User: How can a nanobody grip a helix face made largely of small residues, beside a strand that offers backbone hydrogen bonds and hydrophobic side chains? That is the problem at this site on a putative pre-16S rRNA nuclease from Candidatus Peribacteria.

Target: MARLLALDIGTKRTGVAYLDDAVGVPLPLDTLQHRSTAALVAQLEQLIRARSIDQLIIGLPLLPSGEEGSQARLVRSVAAEIGSLGLPILLKDERYTTPRGPQSDPDAIAALNLLSTVIPKHQEDC

Starting nanobody: DVQLQESGGGLVQAGGSLRLSCAASGSIDDFLLIGWWRQAPGKEREFVARILDSGDIGLADSVKGRFTISIDSAENTLALQMNRLKPEDTAVYYCFALLYRSYWGQGTQVTVSS

Modelled complex:
Amino acid sequence: MARLLALDIGTKRTGVAYLDDAVGVPLPLDTLQHRSTAALVAQLEQLIRARSIDQLIIGLPLLPSGEEGSQARLVRSVAAEIGSLGLPILLKDERYTTPRGPQSDPDAIAALNLLSTVIPKHQEDC
Amino acid sequence: DVQLQESGGGLVQAGGSLRLSCAASGSIDDFLLIGWWRQAPGKEREFVARILDSGDIGLADSVKGRFTISIDSAENTLALQMNRLKPEDTAVYYCFALLYRSYWGQGTQVTVSS
Repeated sequence: MARLLALDIGTKRTGVAYLDDAVGVPLPLDTLQHRSTAALVAQLEQLIRARSIDQLIIGLPLLPSGEEGSQARLVRSVAAEIGSLGLPILLKDERYTTPRGPQSDPDAIAALNLLSTVIPKHQEDC
Repeated sequence: DVQLQESGGGLVQAGGSLRLSCAASGSIDDFLLIGWWRQAPGKEREFVARILDSGDIGLADSVKGRFTISIDSAENTLALQMNRLKPEDTAVYYCFALLYRSYWGQGTQVTVSS
């Protein structure tokens, strides 16, 4: 049984989604507001402890070319800092998993889509 | 995929020194983080030291002033120099790396006798 947290990291806002593997239904959480990487890392440490998170899934926002822009570098710096907690971390390429549609909180939707890429599928047989 | 192999563990008396090494199959300069964790019997795995891709070095408070972490880019290895060892440093020491996912080594035993 694992508790997963998916993150869609931005410069001032981070979308968050949560999955308890035993429950199997991803849940959006409140978007984190932050003024610095250090502030985000501190908020994430608190959230990780409060929900007993076992694994992190972090979207890596590459440019369509596959090159890294400033957002990907931000994500890398946060992942490096959070990596000091020693949790399993997976950086996922977001280019082809980000939803395209109207929503009131696109950060939460992006985070939910990250979780859908890692949920075990019992009916994925040939 | 990344493979990590620790070496240099062993038995040492309190006050002594030991140097751990971790060989990586990928270029260490590409990792977001590479470092050392340890696990004593009956305890949770705990952070010891790490180096970020920025070059920033972090150490646990319990080892500051005694342990030094470094990268040898020519040998593509991570090292942990452990000085003034205490019995409380007894643990299995694991190399850890973050690239696109987390990777762990198999661990090397360090035993500090009183």

Reply: The nanobody's CDR1 and CDR2 loops face the target helix from Arg76 to Ser84, while CDR3 runs along the target strand from Ile89 to Leu91. Numbering is sequential along each chain and follows no antibody scheme. All structures and substitution effects here are computed, not measured.

User: Binder Ser102 packs against target Pro88 and hydrogen-bonds to the backbone of Leu87 and Ile89. What does Ser102→Tyr do?

Reply: Predicted affinity falls relative to the start, which remains the working design. No reliable binding pose emerges. A phenol ring may be too bulky this close to the target backbone.

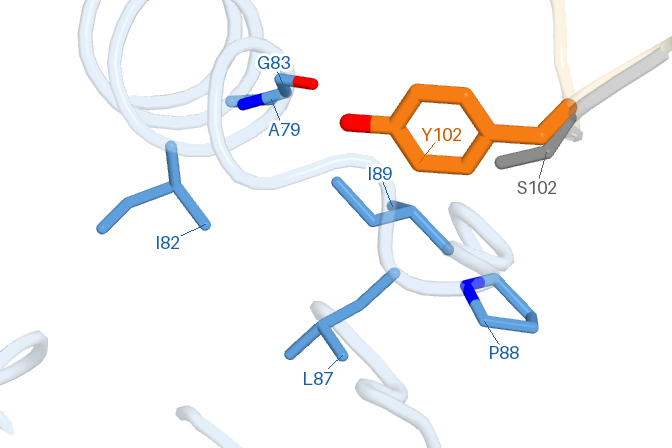
Ser102→Tyr is overlaid on the earlier pose, with the old side chain gray, the new one orange, and target residues including Leu87, Pro88 and Ile89 blue. Only one of the repeated predictions is pictured each time, with dashes for its possible hydrogen bonds; some don't hold up in repeat predictions, and the text doesn't count them.

User: And Leu98→Ile, where the leucine rests against target Ala79 and Ile89?

Reply: It underperforms in silico, leaving the binder's placement uncertain. The two residues are isomers, so shape probably matters here as well as hydrophobicity.

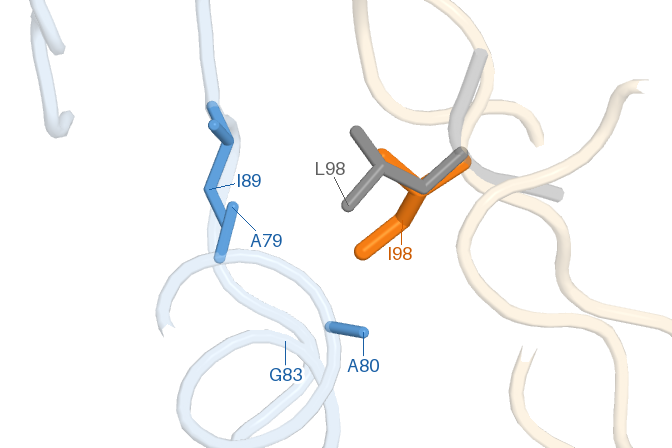
Leu98→Ile is shown with target Ala79, Ala80, Gly83 and Ile89.

User: In CDR1, Leu33 covers target Gly83. How does Leu33→Val fare?

Reply: The substitution is predicted to be harmful. The complex is poorly defined, but valine may be too short to reach a glycine, which offers no side chain.

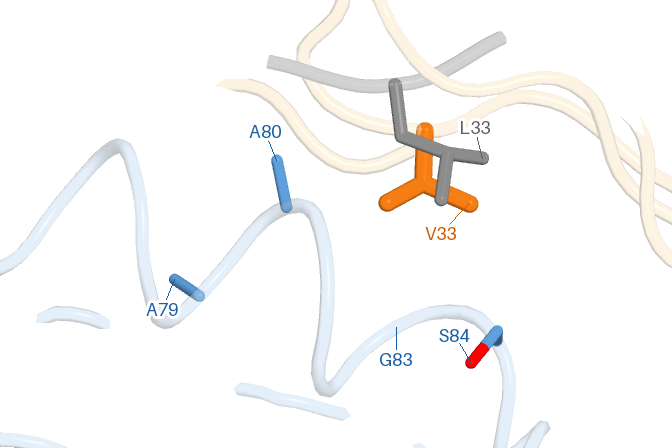
Leu33→Val appears beside target Ala79, Ala80, Gly83 and Ser84.

User: What about Leu52→Arg, at a CDR2 contact with target Ala80?

Reply: Predicted affinity decreases, and no dependable pose results. A long, charged side chain plausibly makes a poor partner for alanine's methyl group.

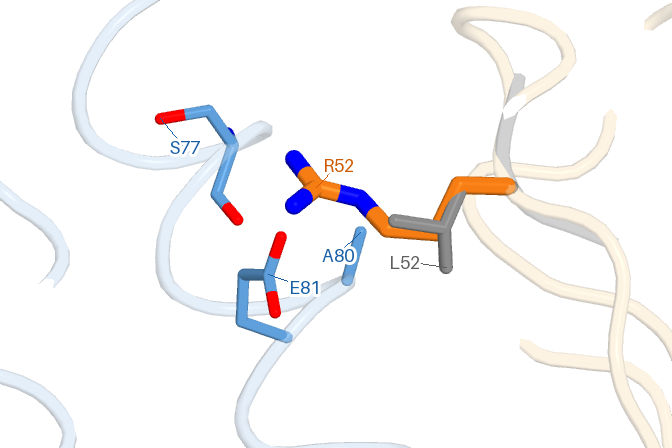
Leu52→Arg is overlaid on the earlier pose near target Ser77, Ala80 and Glu81.

User: Leu99 in CDR3 only grazes target Leu91. What follows from Leu99→Ile?

Reply: It outperforms the start in silico and becomes the working design. Isoleucine brushes target Arg76 and Leu91, too lightly to explain the gain. Its branching near the backbone might favor an extended CDR3.

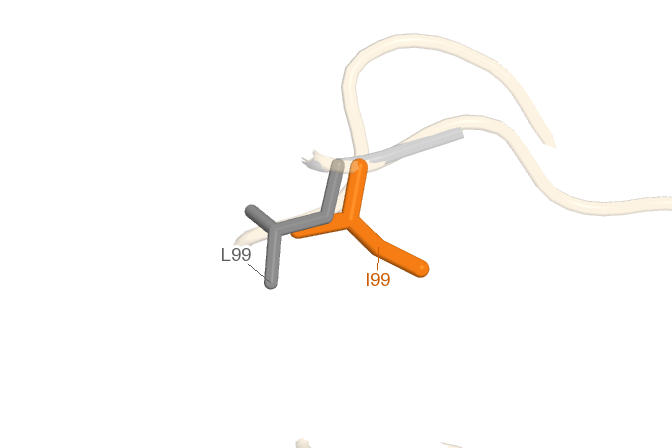
Leu99→Ile is shown with no target residue close enough to draw.

User: Binder Arg101 lies against target Leu90. What happens with Arg101→Pro?

Reply: Predicted affinity falls sharply, with no trustworthy pose. Proline restricts the backbone and lacks an amide hydrogen, so it could distort the segment that pairs with the target strand.

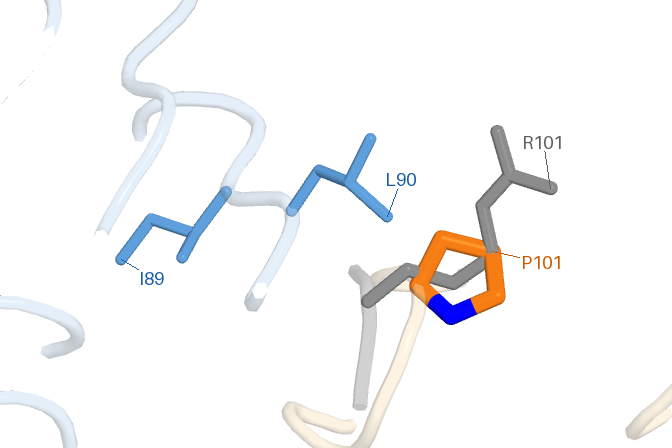
Arg101→Pro is overlaid on the earlier pose beside target Ile89 and Leu90.

User: Binder Tyr100 makes a backbone-to-backbone hydrogen bond with target Leu91. How does Tyr100→Val do?

Reply: It underperforms by a wide margin in silico, and the binder cannot be placed reliably. Valine could in principle make the same bond, so that contact does not explain the loss.

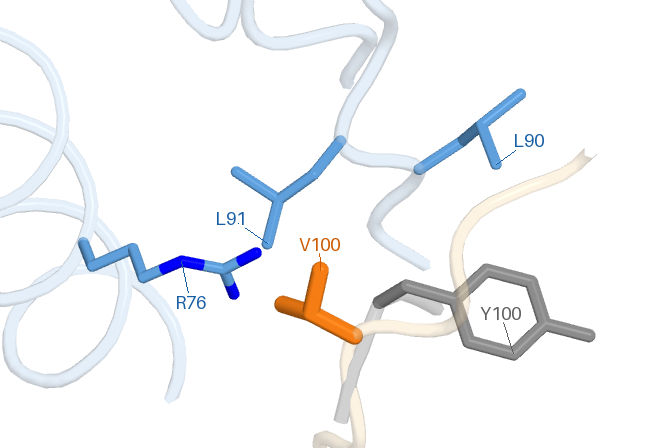
Tyr100→Val is overlaid on the earlier pose with target Arg76, Leu90 and Leu91.

User: In the working design, Leu98 contacts target Ile89. What about Leu98→Phe?

Reply: This is predicted to be very harmful. No clear pose emerges, perhaps because the rigid ring cannot fit between the target's helix and strand.

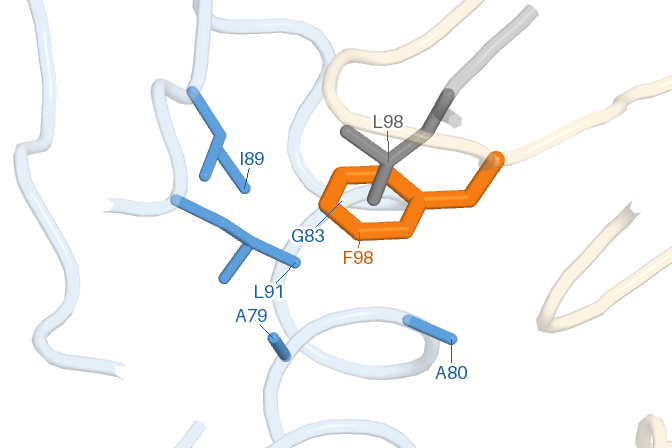
Leu98→Phe is shown among target Ala79, Ala80, Gly83, Ile89 and Leu91.

User: Binder Leu32 touches target Arg76, while Ser102 meets target Pro88 and hydrogen-bonds to Ile89. What does Leu32→Val/Ser102→Phe do?

Reply: Predicted affinity decreases greatly, and the pose is unresolved. A ring at position 102 may again crowd the strand, but this trial cannot separate the two substitutions.

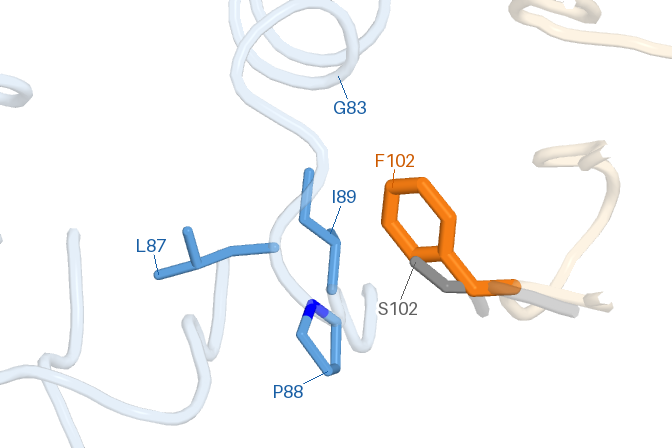
Ser102→Phe is overlaid on the earlier pose near target Gly83, Leu87, Pro88 and Ile89.

User: Binder Phe96 skims target Gly83 and Leu87, and Tyr100 pairs with the backbone of target Leu91. How does Phe96→Met/Tyr100→Glu fare?

Reply: Predicted affinity rises greatly, and both substitutions join the working design. Met96 only brushes target Gly83, and Glu100 keeps the backbone bond. These contacts do not explain the gain. Replacing rings with flexible side chains may help CDR3 settle, but neither substitution can be credited alone.

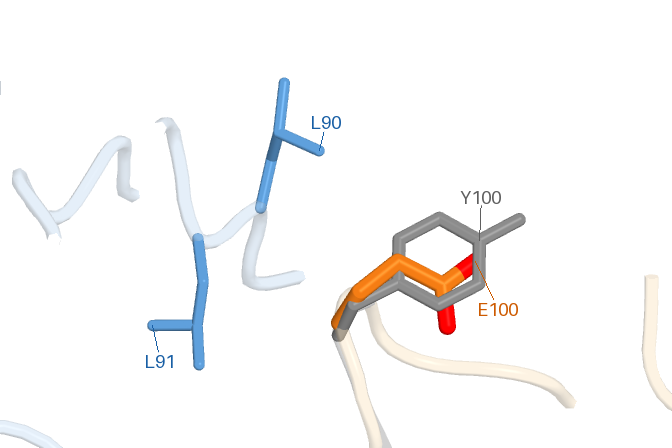
Tyr100→Glu appears with target Leu90 and Leu91.

User: Binder Leu32 now rests on target Arg76 and Ala80, and Leu98 on target Ile89. What about Leu32→Val/Leu98→Phe?

Reply: The pair strongly underperforms in silico, without a credible pose. Phenylalanine at 98 is already unfavorable alone in an earlier design, so it may suffice to explain this.

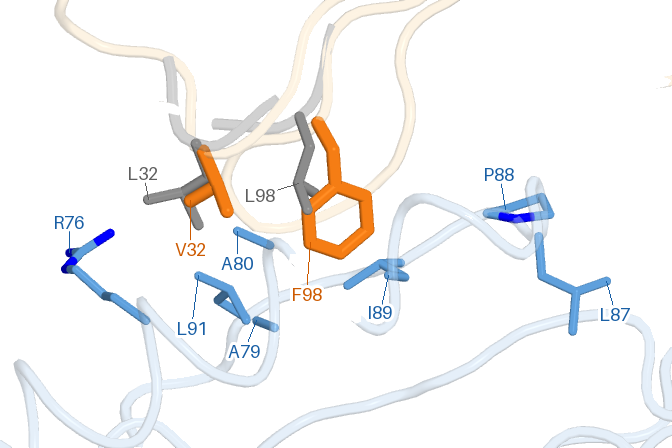
Leu32→Val/Leu98→Phe is overlaid on the earlier pose, with target residues including Arg76, Ala80 and Ile89.

User: Arg50 in CDR2 hydrogen-bonds to target Ser84. What does Arg50→Asn do?

Reply: Predicted affinity falls steeply, and the binding geometry becomes uncertain. Asparagine can form hydrogen bonds but probably lacks the reach.

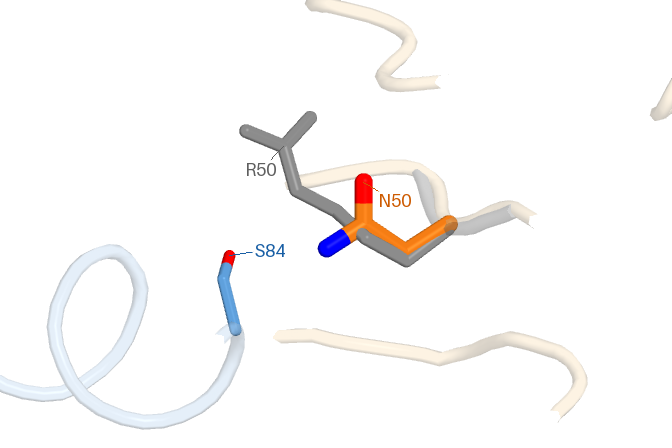
Arg50→Asn is overlaid on the earlier pose beside target Ser84.

User: And Leu52→Phe, where the leucine currently touches target Ala80 and Glu81?

Reply: It is predicted to be harmless but no better, so leucine stays. The ring covers the same two residues. Elsewhere, binder Glu44 gains a salt bridge to target Arg49, while binder Arg50 loses its bond to Ser84, changes that may offset each other.

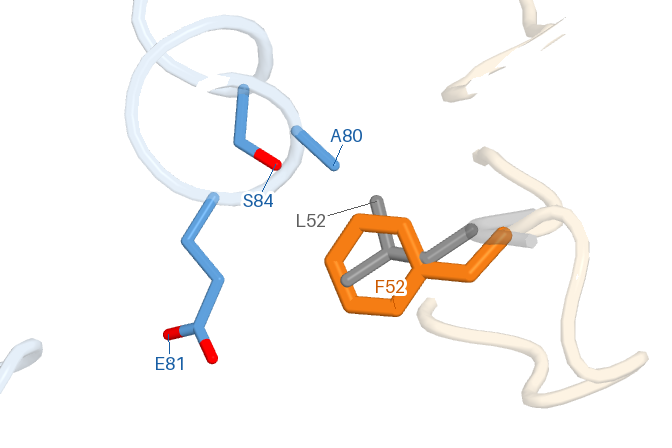
Leu52→Phe is shown with target Ala80, Glu81 and Ser84.

User: Binder Ser102 still sits against target Pro88 and bonds to the Ile89 backbone. What happens with Ser102→Gly?

Reply: There is a large decrease in predicted affinity, with no settled pose. Glycine removes the hydroxyl and loosens the chain. Together with the aromatic variants, this suggests that the position needs a small side chain that can hydrogen-bond.

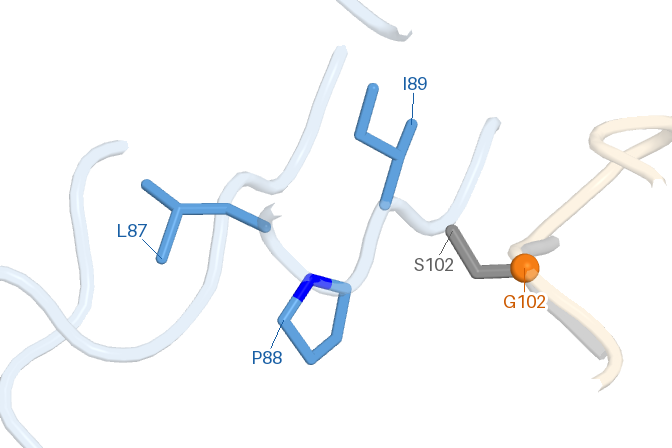
Ser102→Gly is overlaid on the earlier pose near target Leu87, Pro88 and Ile89.

User: What about Leu33→Asn, at the binder's contact with target Gly83?

Reply: Predicted affinity increases, and Asn33 enters the working design. It packs against target Ala80 and Gly83 and hydrogen-bonds to Ser84 and the Ala80 backbone. Small residues probably leave the helix's polar groups accessible to an amide, whereas leucine and valine side chains cannot bond to them.

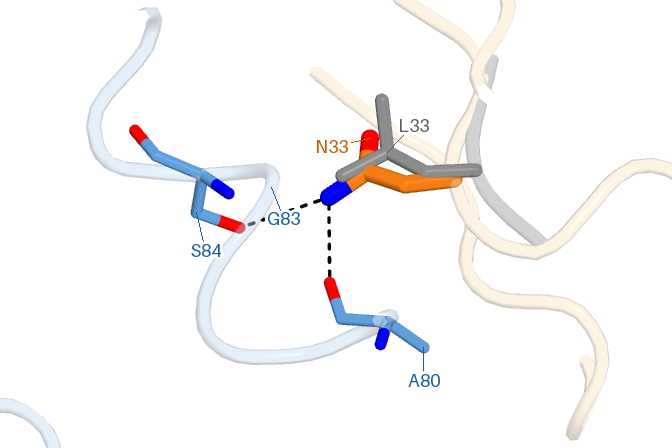
Leu33→Asn appears beside target Ala80, Gly83 and Ser84.

User: Binder Leu32 lies against target Arg76 and Ala80, and binder Asp53 just reaches Ala80. How does Leu32→His/Asp53→Tyr fare?

Reply: It underperforms the working design badly in silico. His32 contacts and hydrogen-bonds to target Arg76, and Tyr53 meets target Ser77 and Ala80. However, position 32 no longer packs against Ala80, nor Asn33 against Gly83. The new contacts may cost a close fit to the helix, though either substitution could be responsible.

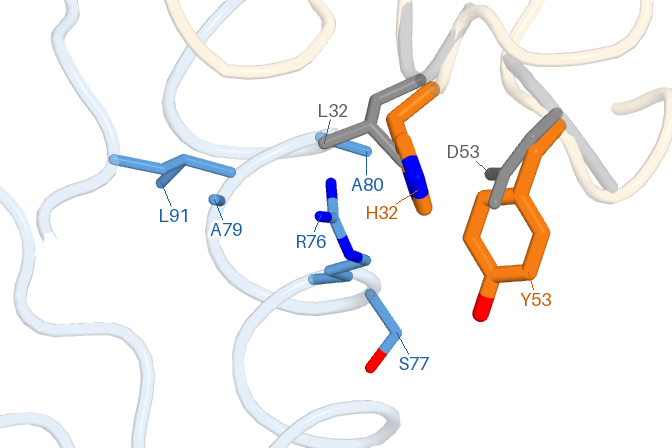
Leu32→His/Asp53→Tyr is shown with target residues including Arg76, Ser77 and Ala80.

User: What does Leu98→Met do to the binder, whose leucine contacts target Ile89?

Reply: It is predicted to be very harmful. Methionine reaches target Ala79 as well as Ile89, and binder Leu52 gains contact with Glu81, but Asn33 loses its packing against Gly83. As with isoleucine and phenylalanine, a different shape may disturb how the binder sits.

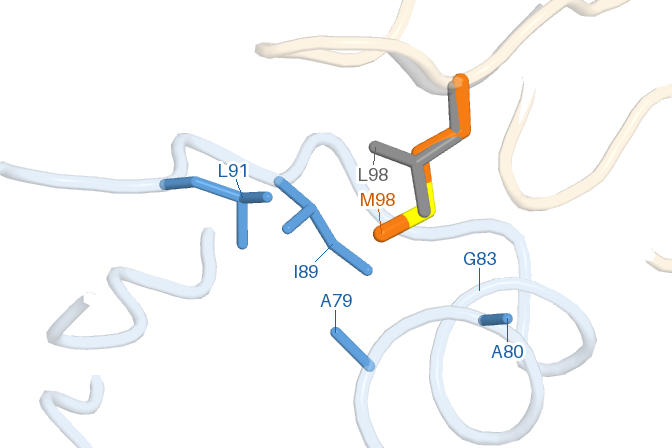
Leu98→Met is shown among target Ala79, Ala80, Gly83, Ile89 and Leu91.

User: Which design is best overall?

Reply: The one carrying Leu33→Asn/Phe96→Met/Leu99→Ile/Tyr100→Glu. It far outperforms the start in silico, and its interface is predicted with confidence.

Final nanobody: DVQLQESGGGLVQAGGSLRLSCAASGSIDDFLNIGWWRQAPGKEREFVARILDSGDIGLADSVKGRFTISIDSAENTLALQMNRLKPEDTAVYYCMALIERSYWGQGTQVTVSS

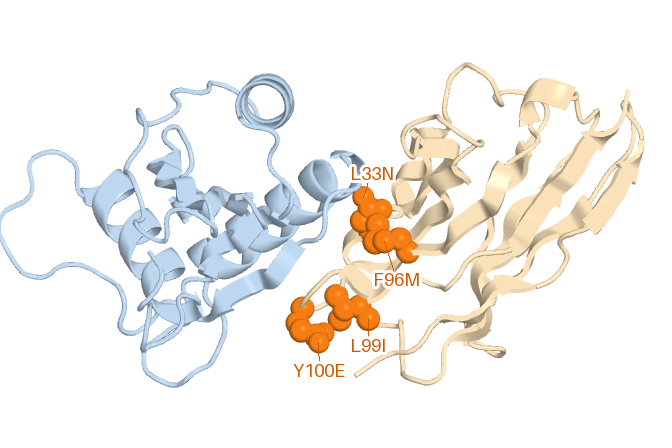
The final complex shows the target in pale blue and the binder in pale orange, with side chains that differ from the start as orange spheres.

User: What does this target want from a binder?

Reply: Along the strand, the predictions favor backbone pairing from binder positions 100 and 102 to target Leu91 and Ile89. They prefer a small hydrogen-bonding serine at 102, Arg101 against target Leu90, and leucine's particular shape at 98. Ile99 and the Met96/Glu100 pair are also favored, for reasons the contacts leave open.

Along the helix, they favor an amide at binder position 33 and the long Arg50, both bonding to target Ser84. Nonpolar side chains cover target Ala80: leucine at 32, and leucine or phenylalanine at 52. Framework Trp37 and Trp104 rest against target Gly86, though neither is varied.

The predictions argue against rings or glycine at 102, proline at 101, valine at 33 or 100, a shorter side chain at 50, arginine at 52, and reshaping Leu98, even when that adds contacts.